# Tuning a nanobody against a Dietzia DUF3846 protein

The target is a DUF3846 domain-containing protein from Dietzia: MGTTGLLVGADGTLAAVTVAQANGSHLASMYSHIGCRTVDVISVSTNAGTLDVWVDDEGAFTAAQNVIMSAVLTALTGHSALTFGNALILTSNDEGETLSLTAEQRHLITEVHKVAQAIPGVQDEIEAATLDAILAGRY

The starting binder is a 113-residue nanobody: EVQLVESGGGVVQPGGSLRLSCVASRITFRLLVMAWYRQTPGNQRDWLATIHRQGGTKYADSVKGRFTVSRDNAKNTVYLQMNSLRPEDTALYYCRDVLGDYWGQGTLVTVSS

Computed backbone of the complex, before any changes:
Amino acid sequence: MGTTGLLVGADGTLAAVTVAQANGSHLASMYSHIGCRTVDVISVSTNAGTLDVWVDDEGAFTAAQNVIMSAVLTALTGHSALTFGNALILTSNDEGETLSLTAEQRHLITEVHKVAQAIPGVQDEIEAATLDAILAGRY
Amino acid sequence: EVQLVESGGGVVQPGGSLRLSCVASRITFRLLVMAWYRQTPGNQRDWLATIHRQGGTKYADSVKGRFTVSRDNAKNTVYLQMNSLRPEDTALYYCRDVLGDYWGQGTLVTVSS
Repeated sequence: MGTTGLLVGADGTLAAVTVAQANGSHLASMYSHIGCRTVDVISVSTNAGTLDVWVDDEGAFTAAQNVIMSAVLTALTGHSALTFGNALILTSNDEGETLSLTAEQRHLITEVHKVAQAIPGVQDEIEAATLDAILAGRY
Repeated sequence: EVQLVESGGGVVQPGGSLRLSCVASRITFRLLVMAWYRQTPGNQRDWLATIHRQGGTKYADSVKGRFTVSRDNAKNTVYLQMNSLRPEDTALYYCRDVLGDYWGQGTLVTVSS
């Protein structure tokens, strides 16, 4: 049985993903989808409920800025936000257990992602952030 | 794999207070989401409180205002301060690393006169 979420790639892609449990934990699957060894979470309240944005805890030092995810977070929160590397979006209950995104949450993320991609200059910023990471030895 | 050890349980009179501790060891990852539960014989574990590494907390209605969860990230320790204890708070208390789904063995709290 899998938990379904959305992966916002640092390359600007949006993909549905299944986050598996191993030994009662989603962590191994999160690491695999994000491409990291340690995660952190940014939680956002929306009209469709809480969104948990999982990222590489060390991403600011190891990965390219995720221009699209940063733009999506800024749109959802109204505040400037920076994220790095691939971002995995899920939701959670009050106990903190990871849950599949609802249809409403997937729709919201998909629509805001489309708007973010349409911002002039976003593709150039994605390419620039990727080059900076390569030159710094991040990839 | 993380190992969790609860302590601080004991016998207390109604209206009294106890502070439980949960010490984590064998940590290879950050403990982002920690929670407290309790269990009485013949029943499922009841969720009490959750605390995020950055300090955000949530509580079950049954304990809100009486119990406070806190954490010391430098010591990898989570606490449950229990005030105004009632006989119905008698239970085995567990801490949990929610994301890793690791549980301690529990600490017994008995509230009786």

The site combines a hydrophobic patch (target Leu27, Val39 and Trp54) with acidic residues (Asp57, Asp94, Glu95 and Glu97). Binder Leu32 and Leu99 cover the patch, while Arg30, Lys58 and Arg96 form salt bridges. Numbering is sequential along each chain, and CDR1 to CDR3 are the nanobody's variable loops.

All structures and binding effects here are computed, not measured. Each trial modifies the best design so far, called the parent.

## 1. Leu99Ser and Gly100His

Can Leu99Ser with Gly100His be regarded as beneficial? No, the pair is predicted to be very detrimental.

In CDR3, Leu99 rests against target Leu27 and Trp54. Serine only grazes target Gly24 and Ser25, and His100 settles against Ser25. Binder Leu32 also leaves target Val39 and Trp54, so uncovering the hydrophobic patch is the likely cost.

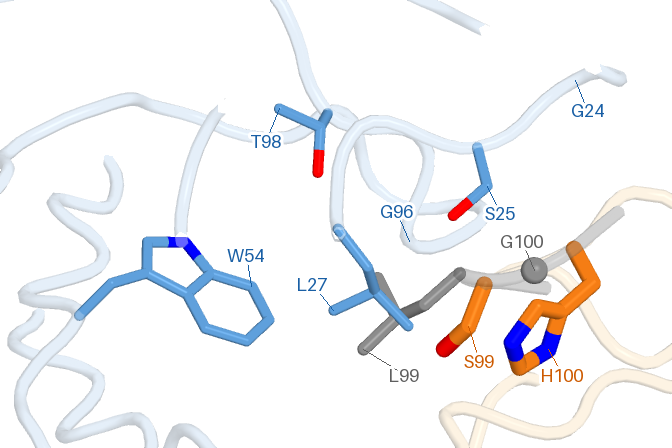
Leu99Ser and Gly100His, with old side chains in gray, new ones in orange, and target residues including Ser25, Leu27 and Trp54 in blue. Throughout, dashed lines are the polar contacts of just the one model drawn; the text goes by what most predictions agree on, which may be fewer bonds.

## 2. Phe29His, Arg30Lys and Thr50Gly

Is there any binding benefit from Phe29His, Arg30Lys and Thr50Gly? None: together they are a large predicted liability.

In the parent's CDR1, Phe29 touches target Tyr31 and Arg30 pairs with target Asp57. In CDR2, Thr50 hydrogen-bonds to the backbone of target Glu95, and glycine has no hydroxyl to offer. The variant cannot be placed reliably, so the cause stays open.

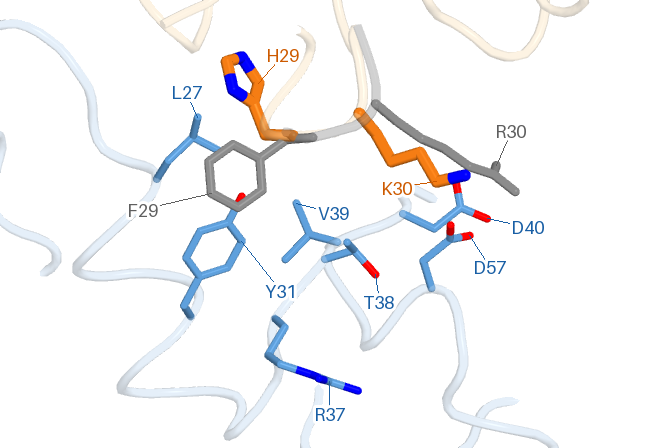
Arg30Lys and Phe29His near target Tyr31, Asp40 and Asp57.

## 3. Val98Pro, Leu99Asn and Gly100Ala

Were the binder to carry Val98Pro, Leu99Asn and Gly100Ala, how would it fare? Likely worse than the parent.

The pose shifts, and polar Asn99 trades target Leu27 and Trp54 for hydrogen bonds to Gln21, Gly96 and Thr98. Binder Leu32 loses its packing, and Arg96 its salt bridge to target Glu97. The new bonds apparently fail to compensate.

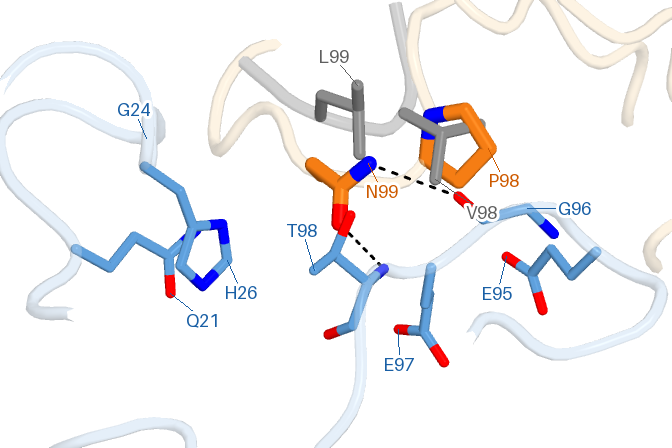
Leu99Asn and Val98Pro near target Gln21, Gly96 and Glu97, with the old binder laid onto the new pose.

## 4. His52Tyr, Gly56Ile and Gly100Tyr

If we introduce His52Tyr, Gly56Ile and Gly100Tyr, should we expect the binder to improve? Yes, improvement is expected.

None of the old residues holds a steady contact. Now CDR2's Tyr52 and Ile56 lie against target Ser43, Tyr52 hydrogen-bonds to target Ser92, and Tyr100 reaches target Leu27. Binder Arg53 gains a salt bridge to target Asp40, though Leu32 leaves target Trp54. Larger side chains plausibly fill unused space, and all three carry forward.

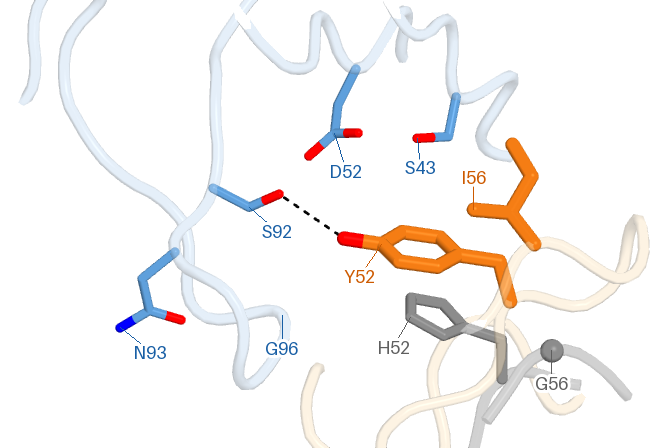
His52Tyr and Gly56Ile beside target Ser43, Asp52 and Ser92.

## 5. Thr50Arg and Val98His

Are Thr50Arg and Val98His neutral as far as binding goes? No, they are predicted to be highly detrimental.

Binder Thr50 hydrogen-bonds to the backbone of target Asp94 and Glu95, while Val98 sits against target Gly96 and Glu97. No dependable pose emerges for the variant. Arginine's charge suits this acidic stretch, but the bulkier pair may not fit.

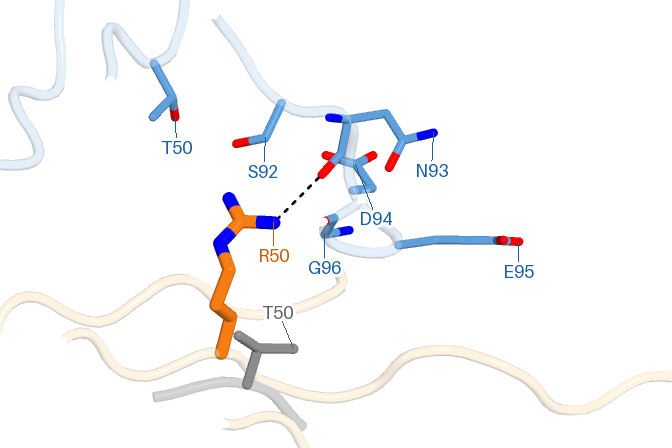
Thr50Arg beside target Asp94, Glu95 and Gly96.

## 6. Tyr52Thr and Gln54His

Do Tyr52Thr and Gln54His reduce binding? Yes, predicted binding falls sharply.

Threonine loses tyrosine's contacts with target Ser43 and Ser92, probably for lack of reach. Binder position 54 swaps a hydrogen bond to the backbone of target Val41 for one to Asp40. The pose shifts, and binder Ile56 comes off target Ser43.

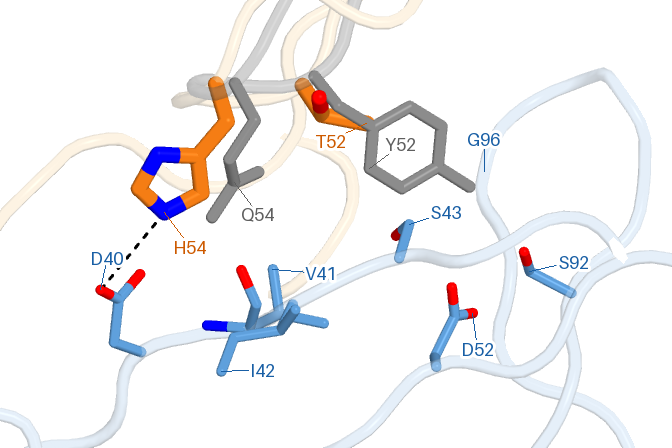
Tyr52Thr and Gln54His with target Asp40, Val41, Ser43 and Ser92.

## 7. Leu32Met and Ile56Thr

Can Leu32Met with Ile56Thr be considered helpful for engaging the target? No, the modelled effect is severely detrimental.

CDR1's Leu32 lies across target Val39, Asp40 and Val41, whereas methionine finds no stable partner. The binder adopts a different pose, with Thr56 bonding to target Glu95 instead of resting on Ser43. Either change could drive the rearrangement.

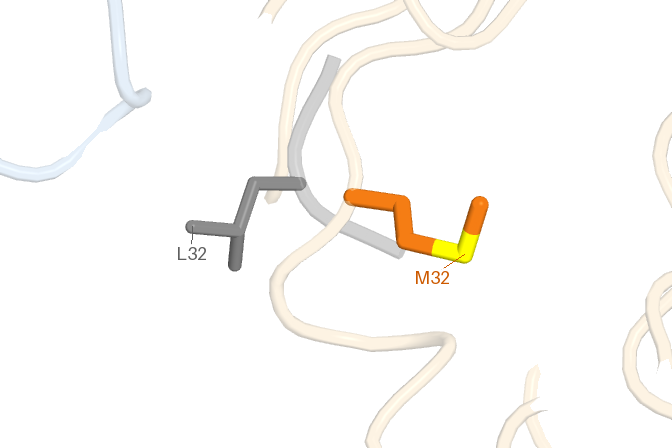
Leu32Met, with the old binder laid onto the new pose and no target residue close enough to draw.

## 8. Arg30Thr, Arg96Phe and Tyr100Leu

Does any benefit come from Arg30Thr, Arg96Phe and Tyr100Leu? None: the set is a major predicted liability.

The parent's Arg30 pairs with target Asp57, Arg96 with target Glu95 and Glu97, and Tyr100 touches target Leu27. The variant's pose is uncertain, but removing positive charges that face an acidic surface is a plausible cause.

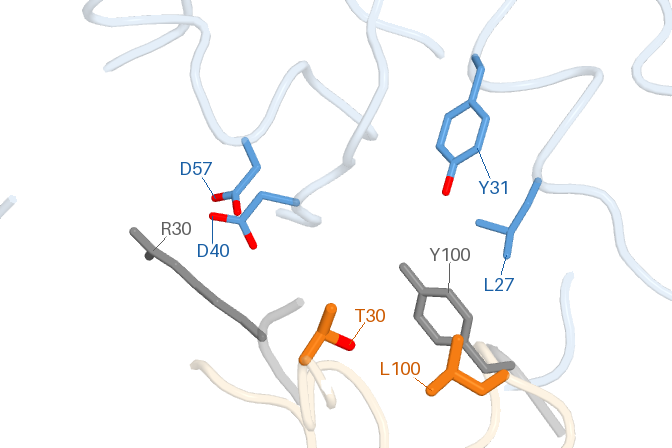
Arg30Thr and Tyr100Leu near target Leu27 and Asp57, with the variant laid onto the parent's pose.

## 9. Leu32Val and Arg53Tyr

How would a binder carrying Leu32Val and Arg53Tyr fare? Likely far worse than the parent.

Val32 keeps target Asp40 and Val41 and exchanges Val39 for Trp54. Tyr53 merely brushes target Asp40, where arginine forms a salt bridge. The lost charge pair or the altered packing may be responsible, even though binder Tyr52 gains contact with target Val41.

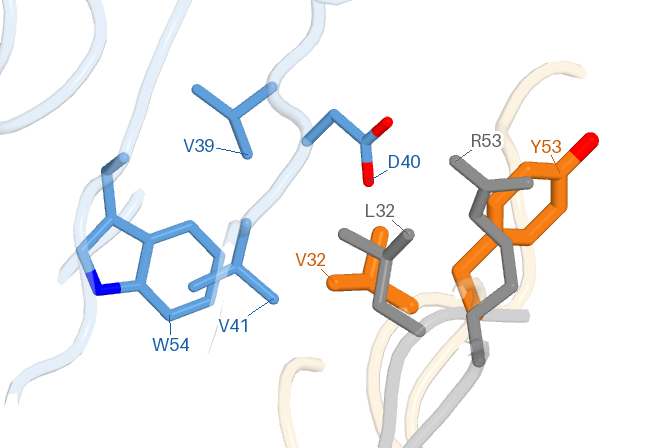
Leu32Val and Arg53Tyr with target Val39, Asp40, Val41 and Trp54.

## 10. Tyr52Ser and Gln54Leu

Should we expect improvement from Tyr52Ser and Gln54Leu? No, expect a steep decline.

No trustworthy pose is available. Serine is probably too short to span target Ser43 and Ser92 as tyrosine does, and leucine lacks glutamine's polar tip for bonding to the backbone of target Val41.

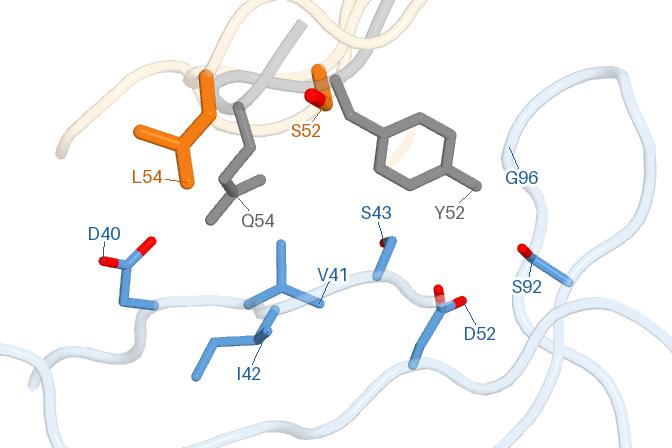
Tyr52Ser and Gln54Leu near target Val41, Ser43 and Ser92.

## 11. Arg53Tyr, Lys58Thr and Leu99His

Is the combination of Arg53Tyr, Lys58Thr and Leu99His neutral? No, it is computed to be strongly detrimental.

Binder positions 53 and 58 give up salt bridges to target Asp40 and Asp94, although Thr58 bonds to the latter's backbone. His99 keeps target Trp54 but loses Leu27. Losses in both charge pairing and hydrophobic cover may contribute.

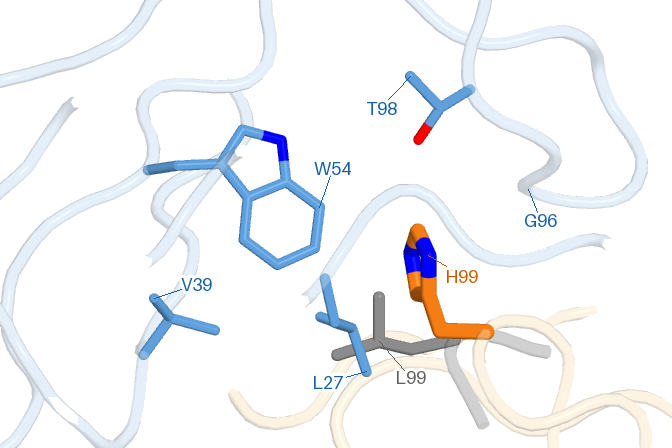
Leu99His with target Leu27, Val39 and Trp54.

## 12. Leu32Ile and Arg96Ile

Do Leu32Ile and Arg96Ile weaken binding? Yes, by a large predicted margin.

Ile96 cannot replace arginine's salt bridges to target Glu95 and Glu97. Ile32 branches nearer the backbone than leucine and may sit poorly on the target's Val39 to Val41 strand. Without a reliable pose, both explanations are tentative.

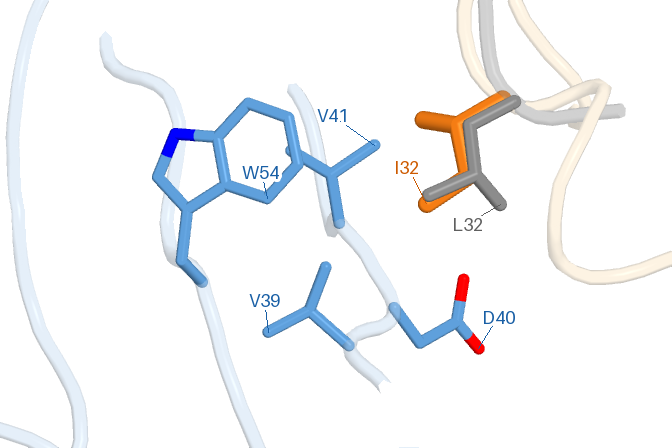
Leu32Ile near target Val39, Asp40 and Val41, with the variant laid onto the parent's pose.

## 13. Phe29Tyr and Tyr52Lys

Can Phe29Tyr with Tyr52Lys be regarded as beneficial? Yes, the pair is predicted to help.

Binder Lys52 hydrogen-bonds to target Ser43 and Ser92 and adds a salt bridge to the target's Asp52, offering both reach and complementary charge. Binder position 29 has no steady contact before or after, so lysine seems the likelier contributor, though it is not tested alone. Binder Arg30 and Leu32 lose some packing. Both changes enter the new parent.

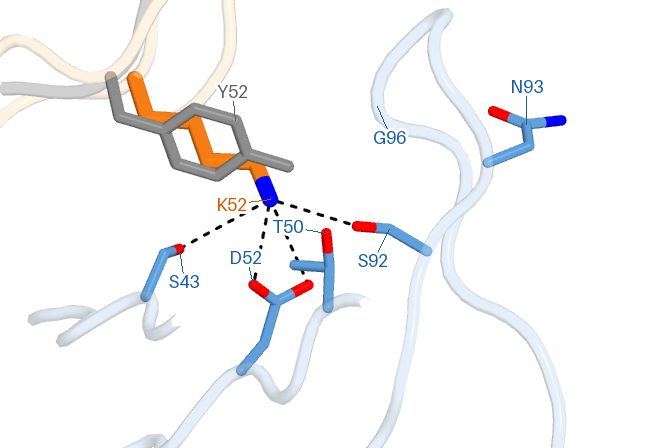
Tyr52Lys beside target Ser43, Asp52 and Ser92.

## 14. Lys52Arg and Leu99Trp

Is there any binding benefit from Lys52Arg and Leu99Trp? None: they are a predicted liability.

Arg52 keeps lysine's partners, and Trp99 covers target Leu27, Met30 and Trp54 but loses the backbone hydrogen bond to target Ser25. The large ring may displace CDR3. With several contacts gained elsewhere, however, the decline is not clearly explained.

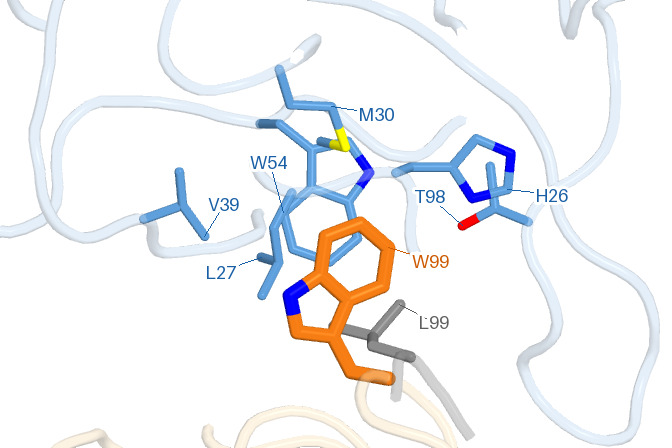
Leu99Trp with target Leu27, Met30 and Trp54.

## 15. Arg30Lys and Leu99Pro

Were the binder to carry Arg30Lys and Leu99Pro, how would it compare? Likely better than the parent.

Lys30 pairs with target Asp40 as well as Asp57. Pro99 preserves leucine's contacts with target Ser25, Leu27 and Trp54, and its ring may steady CDR3. Binder Leu32 gains target Asp40 and Val41, and Tyr100 bonds to target Tyr31, although Arg96 loses its bridge to target Glu95.

Both changes are kept. Arg30Lys also appears in the unfavorable trial 2, so a group's outcome need not apply to each member.

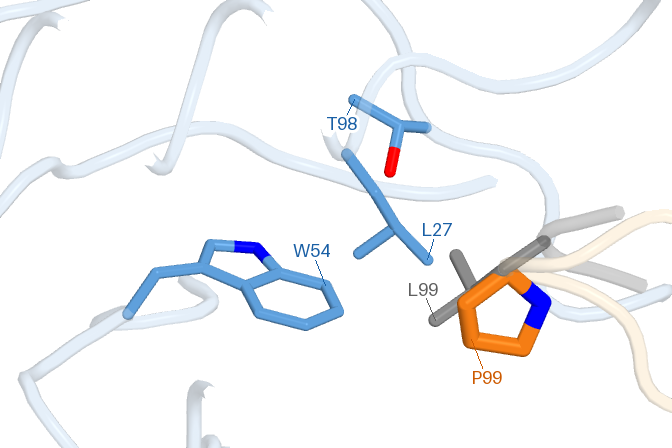
Leu99Pro beside target Leu27, Trp54 and Thr98.

## 16. Thr50Tyr and Pro99Leu

If we introduce Thr50Tyr and Pro99Leu, should the binder improve? No, expect a large decline.

Tyr50 lies against target Asp94, Glu95 and Gly96 without threonine's hydrogen bonds to that backbone. Binder Lys30 and Leu32 both lose target Asp40. Leu99 retains proline's contacts and is present in earlier parents, which points toward Thr50Tyr without isolating it.

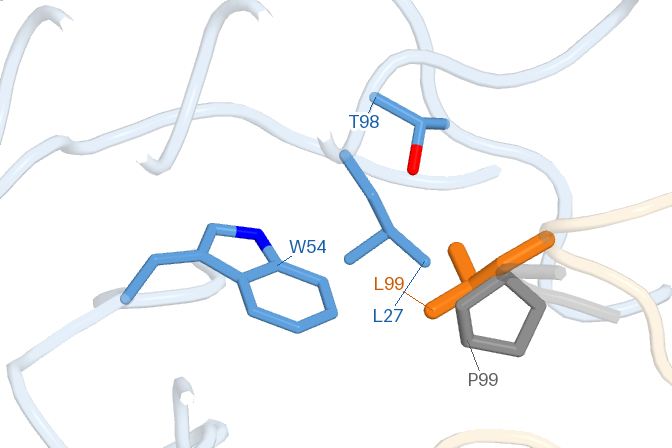
Pro99Leu with target Leu27, Trp54 and Thr98.

## 17. Lys52Thr and Pro99Gln

Are Lys52Thr and Pro99Gln neutral for binding? No, they are predicted to do substantial harm.

Binder Thr52 touches target Ser43 but loses lysine's hydrogen bonds and salt bridge. Gln99 still covers target Leu27 and Trp54, while binder Leu32 slips off target Val39 and Asp40. New contacts, including Gln99's bond to target Thr98, apparently cannot make up the difference.

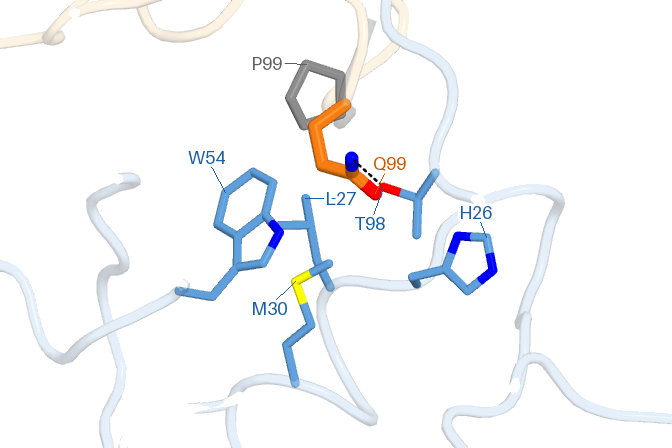
Pro99Gln near target Leu27, Trp54 and Thr98.

## What this target wants

The best design comes from trial 15 and is predicted to be far better than the start. It carries Phe29Tyr, Arg30Lys, His52Lys, Gly56Ile, Leu99Pro and Gly100Tyr.

Its sequence is: EVQLVESGGGVVQPGGSLRLSCVASRITYKLLVMAWYRQTPGNQRDWLATIKRQGITKYADSVKGRFTVSRDNAKNTVYLQMNSLRPEDTALYYCRDVPYDYWGQGTLVTVSS

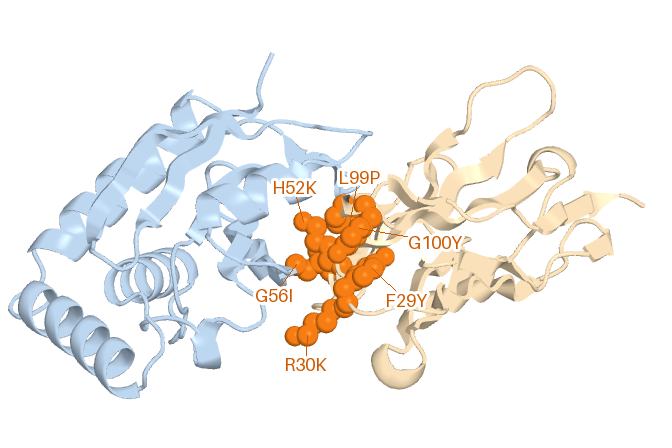
The final complex, with the target pale blue, the binder pale orange and side chains that differ from the start as orange spheres.

The predictions favor positive charges placed to meet the target's acids: binder Lys30 at target Asp40 and Asp57, Lys52 at target Asp52, and Arg96 at target Glu97. Binder position 52 seems to need a long side chain that can also hydrogen-bond to target Ser92.

On the hydrophobic patch, they favor binder Leu32 along target Val39 to Val41, a modest nonpolar residue such as Pro99 against target Leu27 and Trp54, and Tyr100 at target Leu27 and Tyr31. Around target Asp94 to Glu97, they favor the binder's small, hydrogen-bonding Thr50, supported by Tyr37, Trp47, Lys58 and Val98.

They disfavor designs that remove positive charges from the interface, shorten binder position 52, replace binder Leu32 or Thr50, or put a polar or very bulky residue at 99. Every trial combines changes, so these preferences remain inferences, but added contacts repeatedly fail to offset lost anchors.